Refining a minibinder against a Pacearchaeota peptidase C39 domain

The target was a peptidase C39 domain-containing protein from Candidatus Pacearchaeota, possibly just one domain of it. The site consisted of a strand, the loop after it and a short helix.

Target sequence: MMVQIPYYEQETNYTCGPACMRMVLGSLGIKKSEKQITKLIGTNKIRGTNHRDFLSVVEKYKLRYSVQREATIDELKYFYKNHYKIIVCYFHPTEKIGHYAVVRKLTPTKITLMDPVDGPNKTYSLSYFQKIWSSRKTYNKERSWLMAIRN

Starting binder, 66 residues: MKKKYQIIEINFYKPKTDTWVFIVTIIDEDNPEEPIILKFIVPASDDKAKVRKAIFKYVLKLIASQ

Modelled complex:
Amino acid sequence: MMVQIPYYEQETNYTCGPACMRMVLGSLGIKKSEKQITKLIGTNKIRGTNHRDFLSVVEKYKLRYSVQREATIDELKYFYKNHYKIIVCYFHPTEKIGHYAVVRKLTPTKITLMDPVDGPNKTYSLSYFQKIWSSRKTYNKERSWLMAIRN
Amino acid sequence: MKKKYQIIEINFYKPKTDTWVFIVTIIDEDNPEEPIILKFIVPASDDKAKVRKAIFKYVLKLIASQ
Repeated sequence: MMVQIPYYEQETNYTCGPACMRMVLGSLGIKKSEKQITKLIGTNKIRGTNHRDFLSVVEKYKLRYSVQREATIDELKYFYKNHYKIIVCYFHPTEKIGHYAVVRKLTPTKITLMDPVDGPNKTYSLSYFQKIWSSRKTYNKERSWLMAIRN
Repeated sequence: MKKKYQIIEINFYKPKTDTWVFIVTIIDEDNPEEPIILKFIVPASDDKAKVRKAIFKYVLKLIASQ
């Protein structure tokens, strides 16, 4: 049974993390508002969402997960092929800030993101994405971060 | 059929200028309160990304054989 990831635009300029987690939880049948998730994660206007803040959600809902920094493209492909929902943190090339998005589709040459600002089908070449994914100018200054989640 | 294992994290640190240490945390879902910790010590002269890739491949083979 295929469950599509529901798309949610972030409701504020600092809630890209909660919006991504909302999309992931929705794909798993857990319906929560961005505000409920913001409270659970502890996202705020000053710091946004730190990478470890997501752990409170996966632990509350007893979800399977993997969290990685300096991850490789092969690891990203592994989690995608094994039906994990994946949140990535990358340097947004237009906004010039650390940013979260959900992986919608991954091919050998392209990545399509469900991006809380750019929409449900933001596509980059995989080689270009690797450059912006490996930036230290992200949350927690961690390069190539992902969190893979499944029920 | 297969046991369910979760690869929680592949972490790494440099205890000396000449050494990388990689730590892999794995949860056995039949025994989640006792995580499996694998430790890999490698020369810092090795390419970190290549080492990480090899460790990941090794861990995948290990949990598949269980």

The target's strand ran from Arg64 to Gln68, its loop included Arg69 and Glu70, and its helix presented Asp74, Glu75, Tyr78 and Phe79, with Tyr84 just beyond. The binder laid its first strand along the target's strand and its helix against the target's loop and helix.

All structures and binding effects here were computed, and none was measured. In each round a script made replacements in the template, meaning the best binder so far. Binder residues named below are numbered 60 or lower, and target residues 64 or higher.

Round 1 changed Lys4 to Tyr, Phe56 to Lys and Leu60 to Val. Loop residue Lys4 had grazed target Arg64, while in the helix Phe56 had rested on Glu75 and Tyr78, and Leu60 on Tyr78. Once these replacements were made, the predicted interaction was badly undermined, with no reliable binding mode. Losing hydrophobic cover over Tyr78 was a plausible cause, though no edit was tested alone.

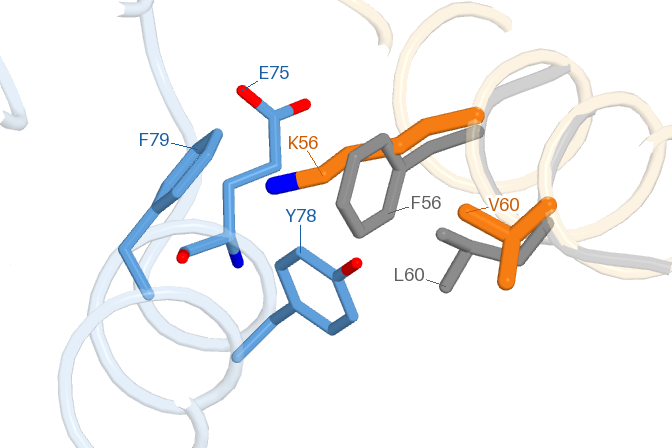
Phe56 to Lys and Leu60 to Val, overlaid on the earlier pose near target Glu75, Tyr78 and Phe79, with old side chains gray, new ones orange and target residues blue. In every panel, a dashed line is a polar contact in that particular model; the text goes by what most predictions agree on, which may be fewer bonds.

Round 2 changed Gln6 to Asp and Glu9 to Gln in the strand. Gln6 had lain against target Arg64 and hydrogen bonded to the Tyr65 backbone, while Glu9 had made only glancing contact. According to the prediction, the pair made the binder better at holding the target, and this became the template. The pose shifted, rearranging the backbone hydrogen bonds. Asp6 formed a salt bridge with Arg64 and hydrogen bonds to Tyr78 and Tyr84, and Gln9 bonded to Ser66 and the Val67 backbone. An acid beside Arg64 made chemical sense, but either edit could have contributed.

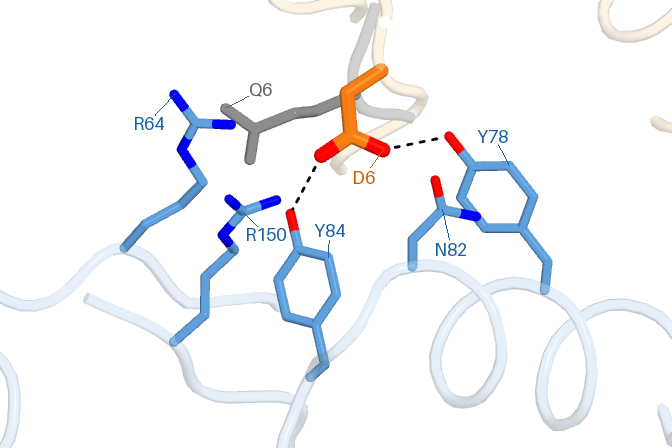
Gln6 to Asp, with the old binder overlaid on the new pose, near target Arg64, Tyr78 and Tyr84.

Round 3 changed Ile8 to Leu, Arg52 to Tyr and Lys53 to Glu. Strand residue Ile8 had touched target Arg64, Ser66 and Tyr84. In the helix, Lys53 had touched Thr72, and Arg52 had paired with Glu75 while hydrogen bonding to Gln68 and the backbone of Arg69 and Glu70. With these acquired, the modelled complex was far less stable and had no dependable pose. Removing positive charge beside an acidic patch probably hurt.

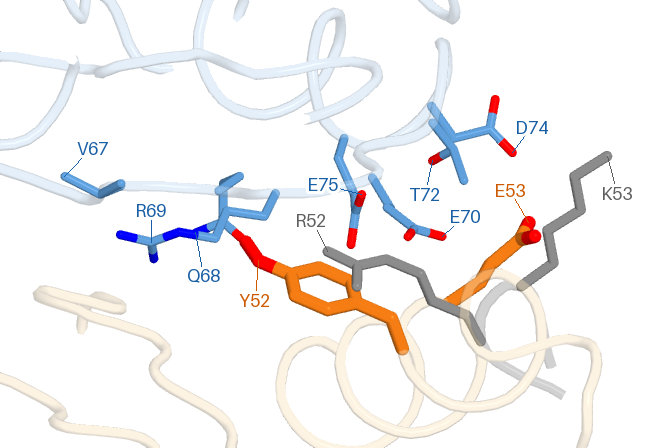
Arg52 to Tyr and Lys53 to Glu near target Gln68, Glu70, Asp74 and Glu75.

Round 4 changed Asp6 to Val and Leu60 to Ile. Asp6 had engaged target Arg64, Tyr78 and Tyr84, and Leu60 had leaned on Tyr78. The predicted effect on affinity was strongly detrimental, so neither was kept. Ile60 still reached Tyr78, but Val6 only brushed Tyr84, making the lost carboxylate the likelier cause.

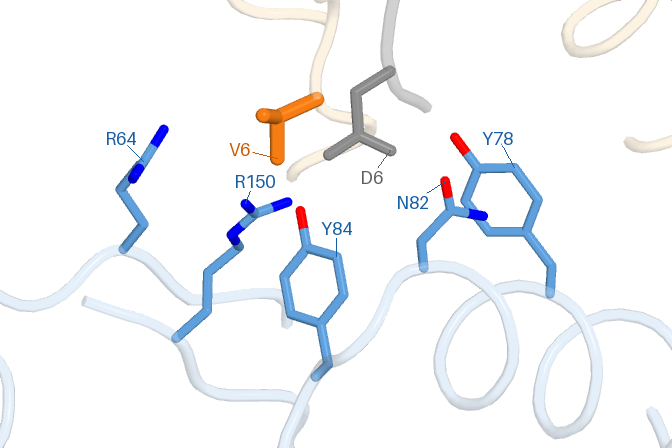
Asp6 to Val near target Arg64, Tyr78 and Tyr84.

Round 5 changed Glu34 to Lys, at a loop position with no persistent target contact. Modeling suggested that the binder gained affinity, and this became the template. Lys34 made no lasting contact either, so the contacts did not explain the gain.

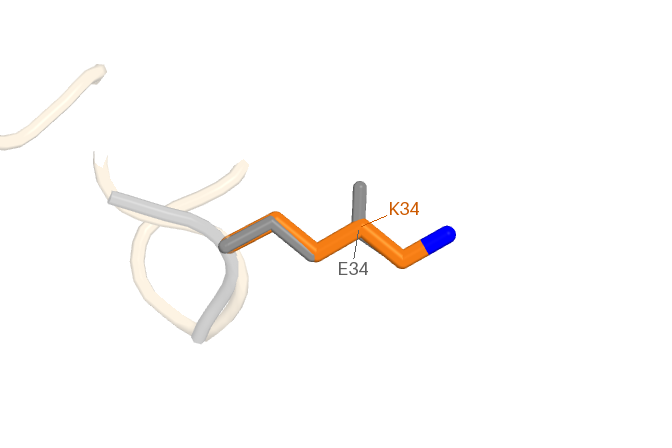
Glu34 to Lys, with no target residue close enough to draw.

Round 6 changed Glu29 to Val, at a loop position that had formed a salt bridge with target Arg64. With this replacement, the complex was expected to form less readily, and the template stayed. Val29 made no stable contact, and Asp6 also lost its bridge to Arg64, apparently leaving that arginine short of acidic partners.

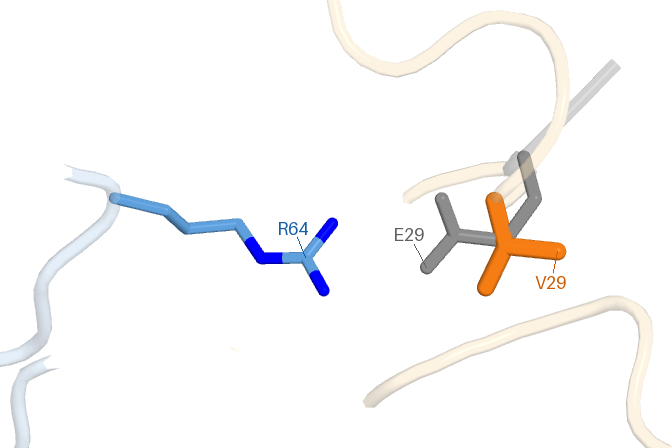
Glu29 to Val near target Arg64.

Round 7 changed Phe12 to Asn and Arg52 to Val. Strand residue Phe12 had covered target Arg69 and Glu70, and Arg52 had linked the target's loop and Glu75. Once both were made, the predicted interaction was severely weakened, with no credible pose. The smaller side chains presumably left that loop poorly held.

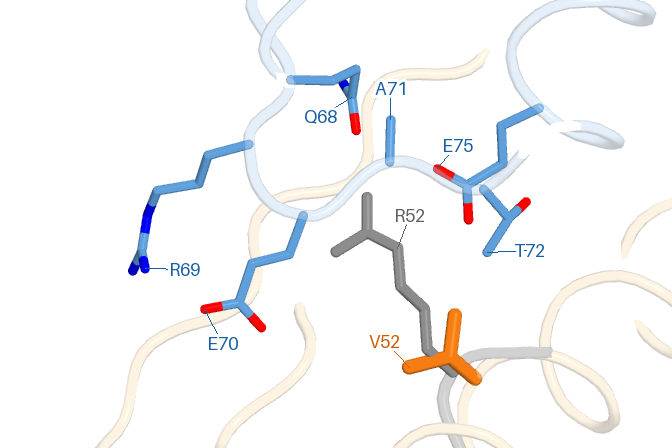
Arg52 to Val, overlaid on the earlier pose near target Gln68, Arg69, Glu70 and Glu75.

Round 8 changed Lys4 to Glu and Glu29 to Val. Lys4 had lacked a regular partner, while Glu29 had paired with target Arg64. According to the prediction, the binder held the target about as well as before, and the template stayed. Glu4 now formed a salt bridge with Arg64, and Val29 lay against that arginine. Compared with round 6, Glu4 seemed to make up for the missing acid.

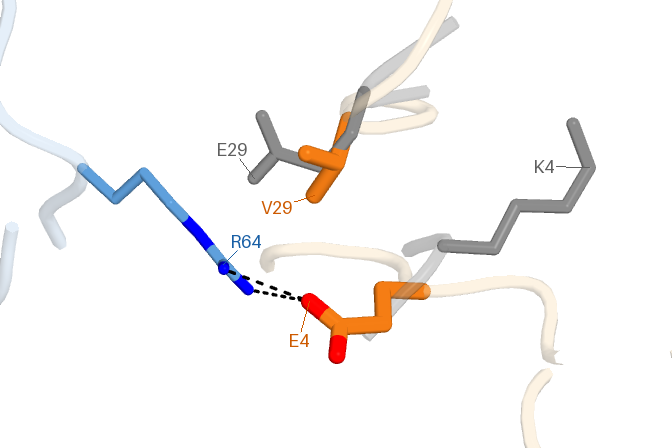
Lys4 to Glu and Glu29 to Val beside target Arg64, with the old binder overlaid on the new pose.

Round 9 changed Asp6 to Leu, Ile8 to Glu and Leu60 to Lys. Asp6 and Ile8 had both contacted target Arg64 and Tyr84, and Leu60 had touched Tyr78. With all three, the computed complex was less stable and was dropped. Leu6 touched Asn82 instead, Glu8 kept only a backbone bond to Ser66, and Lys60 stayed on Tyr78. Weaker engagement of Arg64 may have outweighed a new salt bridge from binder Glu29 to target Arg150.

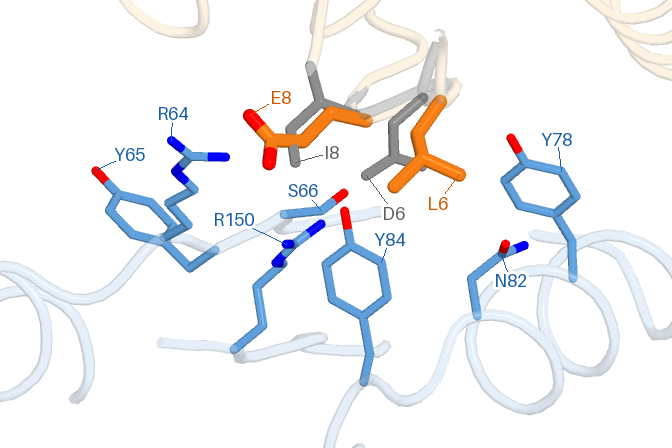
Asp6 to Leu and Ile8 to Glu near target Arg64, Ser66, Asn82 and Tyr84.

Round 10 changed Asp6 to Trp, Ile10 to Lys and Arg52 to Val. Asp6 had paired with target Arg64 and Arg52 with Glu75, while strand residue Ile10 had touched Glu75 and bonded through its backbone to Gln68. The expected effect on affinity was severely detrimental, and no convincing pose emerged. Polar anchors had gone from both ends of the site, so no single edit could be blamed.

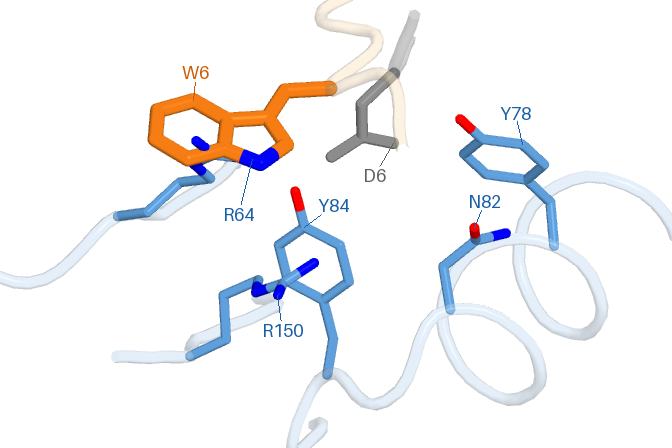
Asp6 to Trp, overlaid on the earlier pose near target Arg64, Tyr78 and Tyr84.

Round 11 changed only Ile10 to Gln, where the isoleucine had sat against target Glu75. Modeling suggested a large loss of affinity, without a trustworthy pose. Glutamine could make the same backbone bond to Gln68, so isoleucine's hydrophobic packing or its preference for strands probably mattered.

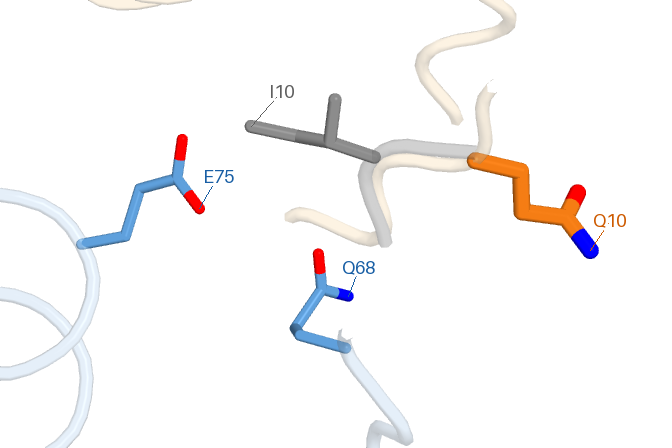
Ile10 to Gln, overlaid on the earlier pose near target Gln68 and Glu75.

Round 12 changed Ile8 to Tyr, where the isoleucine had nestled against target Arg64 and Tyr84. The complex was predicted to form much less readily, so the template stayed. Tyr8 lay on Tyr65 and Ser66 and hydrogen bonded along the target's strand, but binder Asp6 lost its packing on Tyr84 and Gln9 its bond to Ser66. The ring may have been too bulky for its neighbors.

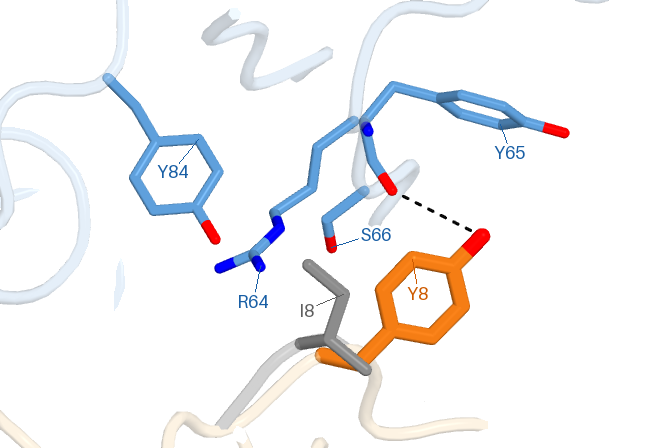
Ile8 to Tyr near target Arg64, Tyr65, Ser66 and Tyr84.

Round 13 changed only Arg52 to Glu, at the residue that had tied together target Gln68, Arg69, Glu70 and Glu75. Once this was made, the modelled interaction was greatly undermined, and no reliable pose remained. Glutamate could not donate arginine's hydrogen bonds and was probably repelled by Glu70 and Glu75.

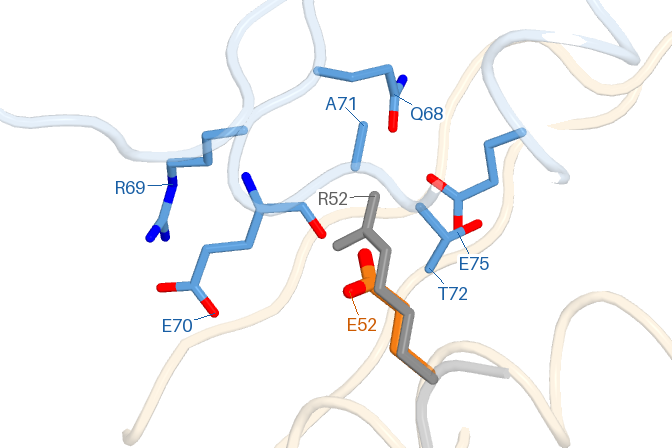
Arg52 to Glu, overlaid on the earlier pose near target Gln68, Glu70 and Glu75.

Round 14 changed Asp6 to Tyr and Arg52 to Lys, whose original residues had formed salt bridges with target Arg64 and Glu75, respectively. According to the prediction, the binder held the target far worse, and both were discarded. Tyr6 merely rested on Arg64. Lys52 kept the bridge to Glu75 but lost the hydrogen bonds to Gln68 and the loop, hinting that charge alone was insufficient, although Tyr6 could also have been responsible.

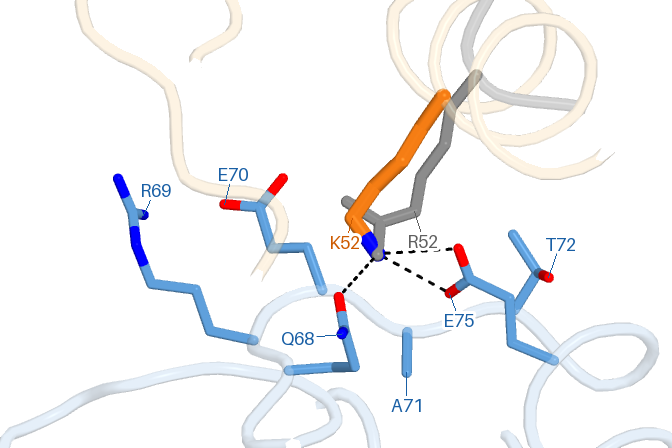
Arg52 to Lys near target Gln68, Arg69, Glu70 and Glu75.

Round 15 changed Phe56 to Arg, where the ring had spanned target Asp74, Glu75 and Tyr78. With arginine there, the predicted complex was much less stable and lacked a credible pose. Despite the nearby acids, this spot seemed to need a hydrophobic face more than a positive charge, consistent with round 1.

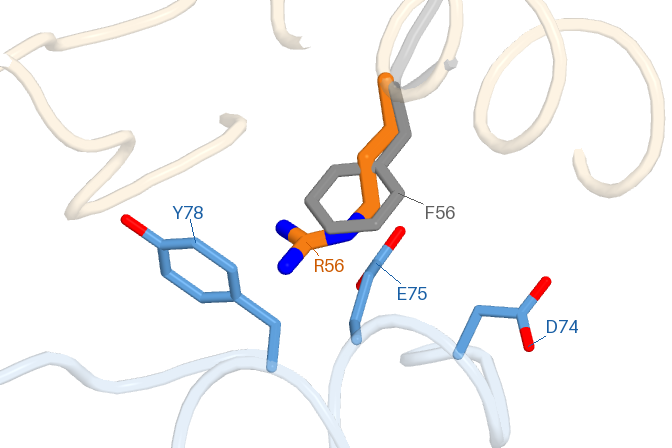
Phe56 to Arg, overlaid on the earlier pose near target Asp74, Glu75 and Tyr78.

Round 16 changed Tyr5 to Val, Asp6 to Gly and Phe12 to Leu in the strand. Tyr5 had skimmed target Tyr78, Asp6 had engaged Arg64, Tyr78 and Tyr84, and Phe12 had covered Arg69 and Glu70. The computed effect on affinity was strongly detrimental, with no dependable pose. Glycine removed the acid and may have loosened the strand, though the edits could not be separated.

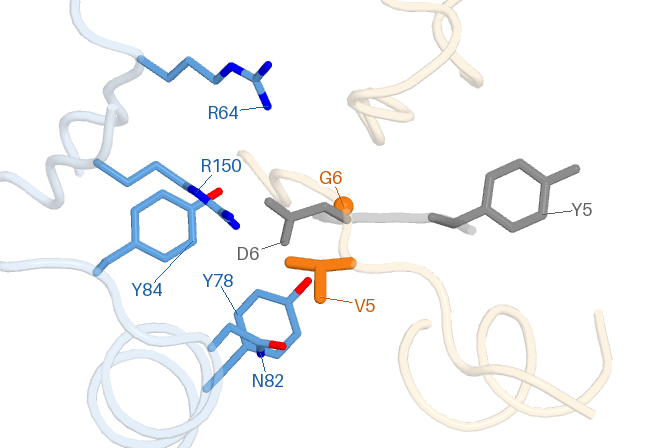
Tyr5 to Val and Asp6 to Gly near target Arg64, Tyr78 and Tyr84.

Round 17 changed Lys4 to Glu, Ile8 to Gln and Glu29 to Val. Lys4 had been unengaged, Ile8 had touched target Arg64 and Tyr84, and Glu29 had paired with Arg64. Modeling suggested that the binder gained affinity, and this became the template. Glu4 and Val29 met Arg64 as in round 8, while Gln8 lay against Tyr65, hydrogen bonded to it, and made backbone bonds to Ser66 and Val67. Only Gln8 distinguished this binder from round 8, so it earned the credit in this background, perhaps by supplying a neutral polar group without tyrosine's bulk.

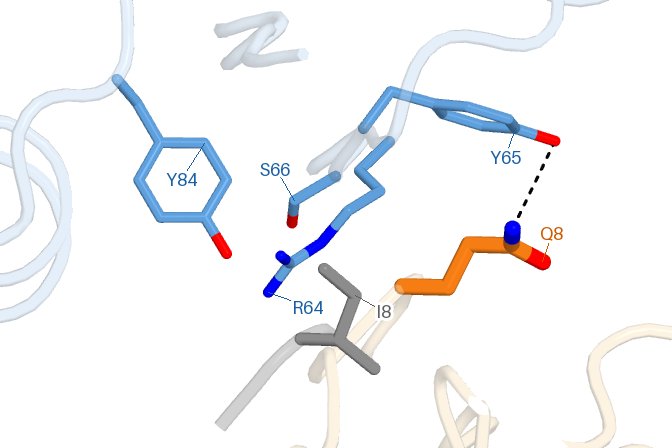
Ile8 to Gln near target Arg64, Tyr65, Ser66 and Tyr84.

Round 18 changed Gln8 to Glu and Arg52 to Lys. Gln8 had bonded to target Tyr65, Ser66 and Val67, and Arg52 to Gln68, the loop backbone and Glu75. With both replacements, the complex was expected to form far less readily, and the template stayed. Glu8 lost the Ser66 bond but kept the rest. Lys52 again retained the salt bridge without the surrounding hydrogen bonds, which was the likelier cause.

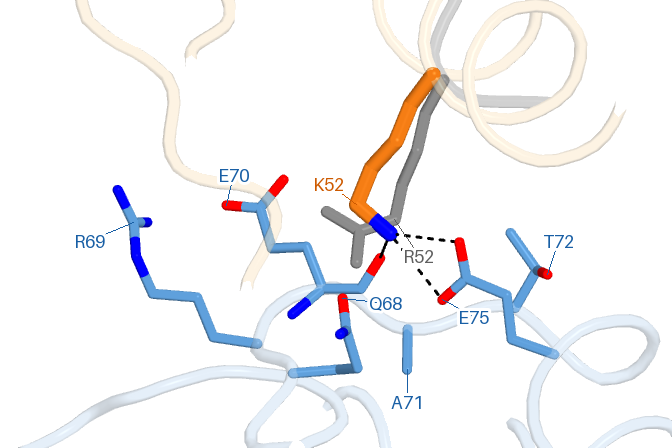
Arg52 to Lys beside target Gln68, Arg69, Glu70 and Glu75.

Round 19 changed Ile7 to Val and Val29 to Arg. Ile7 had bonded through its backbone to target Ser66, and Val29 had rested on Arg64. Once these were made, the predicted interaction was sharply weakened, and neither was kept. Val7 preserved the backbone bond, whereas Arg29 put a positive charge beside Arg64, suggesting repulsion.

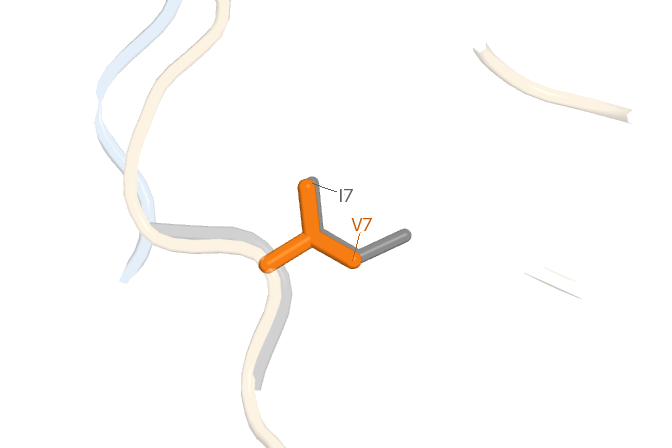
Ile7 to Val, with no target residue near enough to draw.

The best design overall came from round 17. It carried Lys4 to Glu, Gln6 to Asp, Ile8 to Gln, Glu9 to Gln, Glu29 to Val and Glu34 to Lys. It was predicted to bind far better than the start, with a confidently modelled interface.

Final binder: MKKEYDIQQINFYKPKTDTWVFIVTIIDVDNPEKPIILKFIVPASDDKAKVRKAIFKYVLKLIASQ

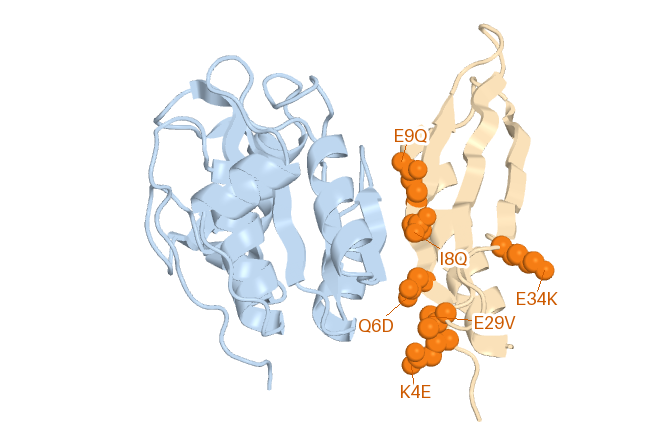
The whole final complex, with the target pale blue, the binder pale orange and side chains that differ from the start as orange spheres.

The predictions favored a binder strand paired with the target's Ser66 to Arg69, anchored at both ends. Around target Arg64 they favored acids, Asp6 plus a glutamate at 4 or 29, and apparently disfavored arginine at 29. Along the strand they favored hydrophobic Ile10 and, alongside Glu4 and Val29, neutral Gln8 against target Tyr65. Lys34 was also favored, for no evident reason.

At the other end, they favored Arg52, which offered both a charge for target Glu75 and hydrogen bonds to Gln68 and the loop, and aromatic Phe56 over Glu75 and Tyr78. Phe12 and Leu60 supplied further packing, though neither was tested alone. The changes to avoid, by these predictions, were removing the acid at 6, tyrosine at 8, a polar residue at 10, a positive charge at 56, and replacing Arg52, even with lysine.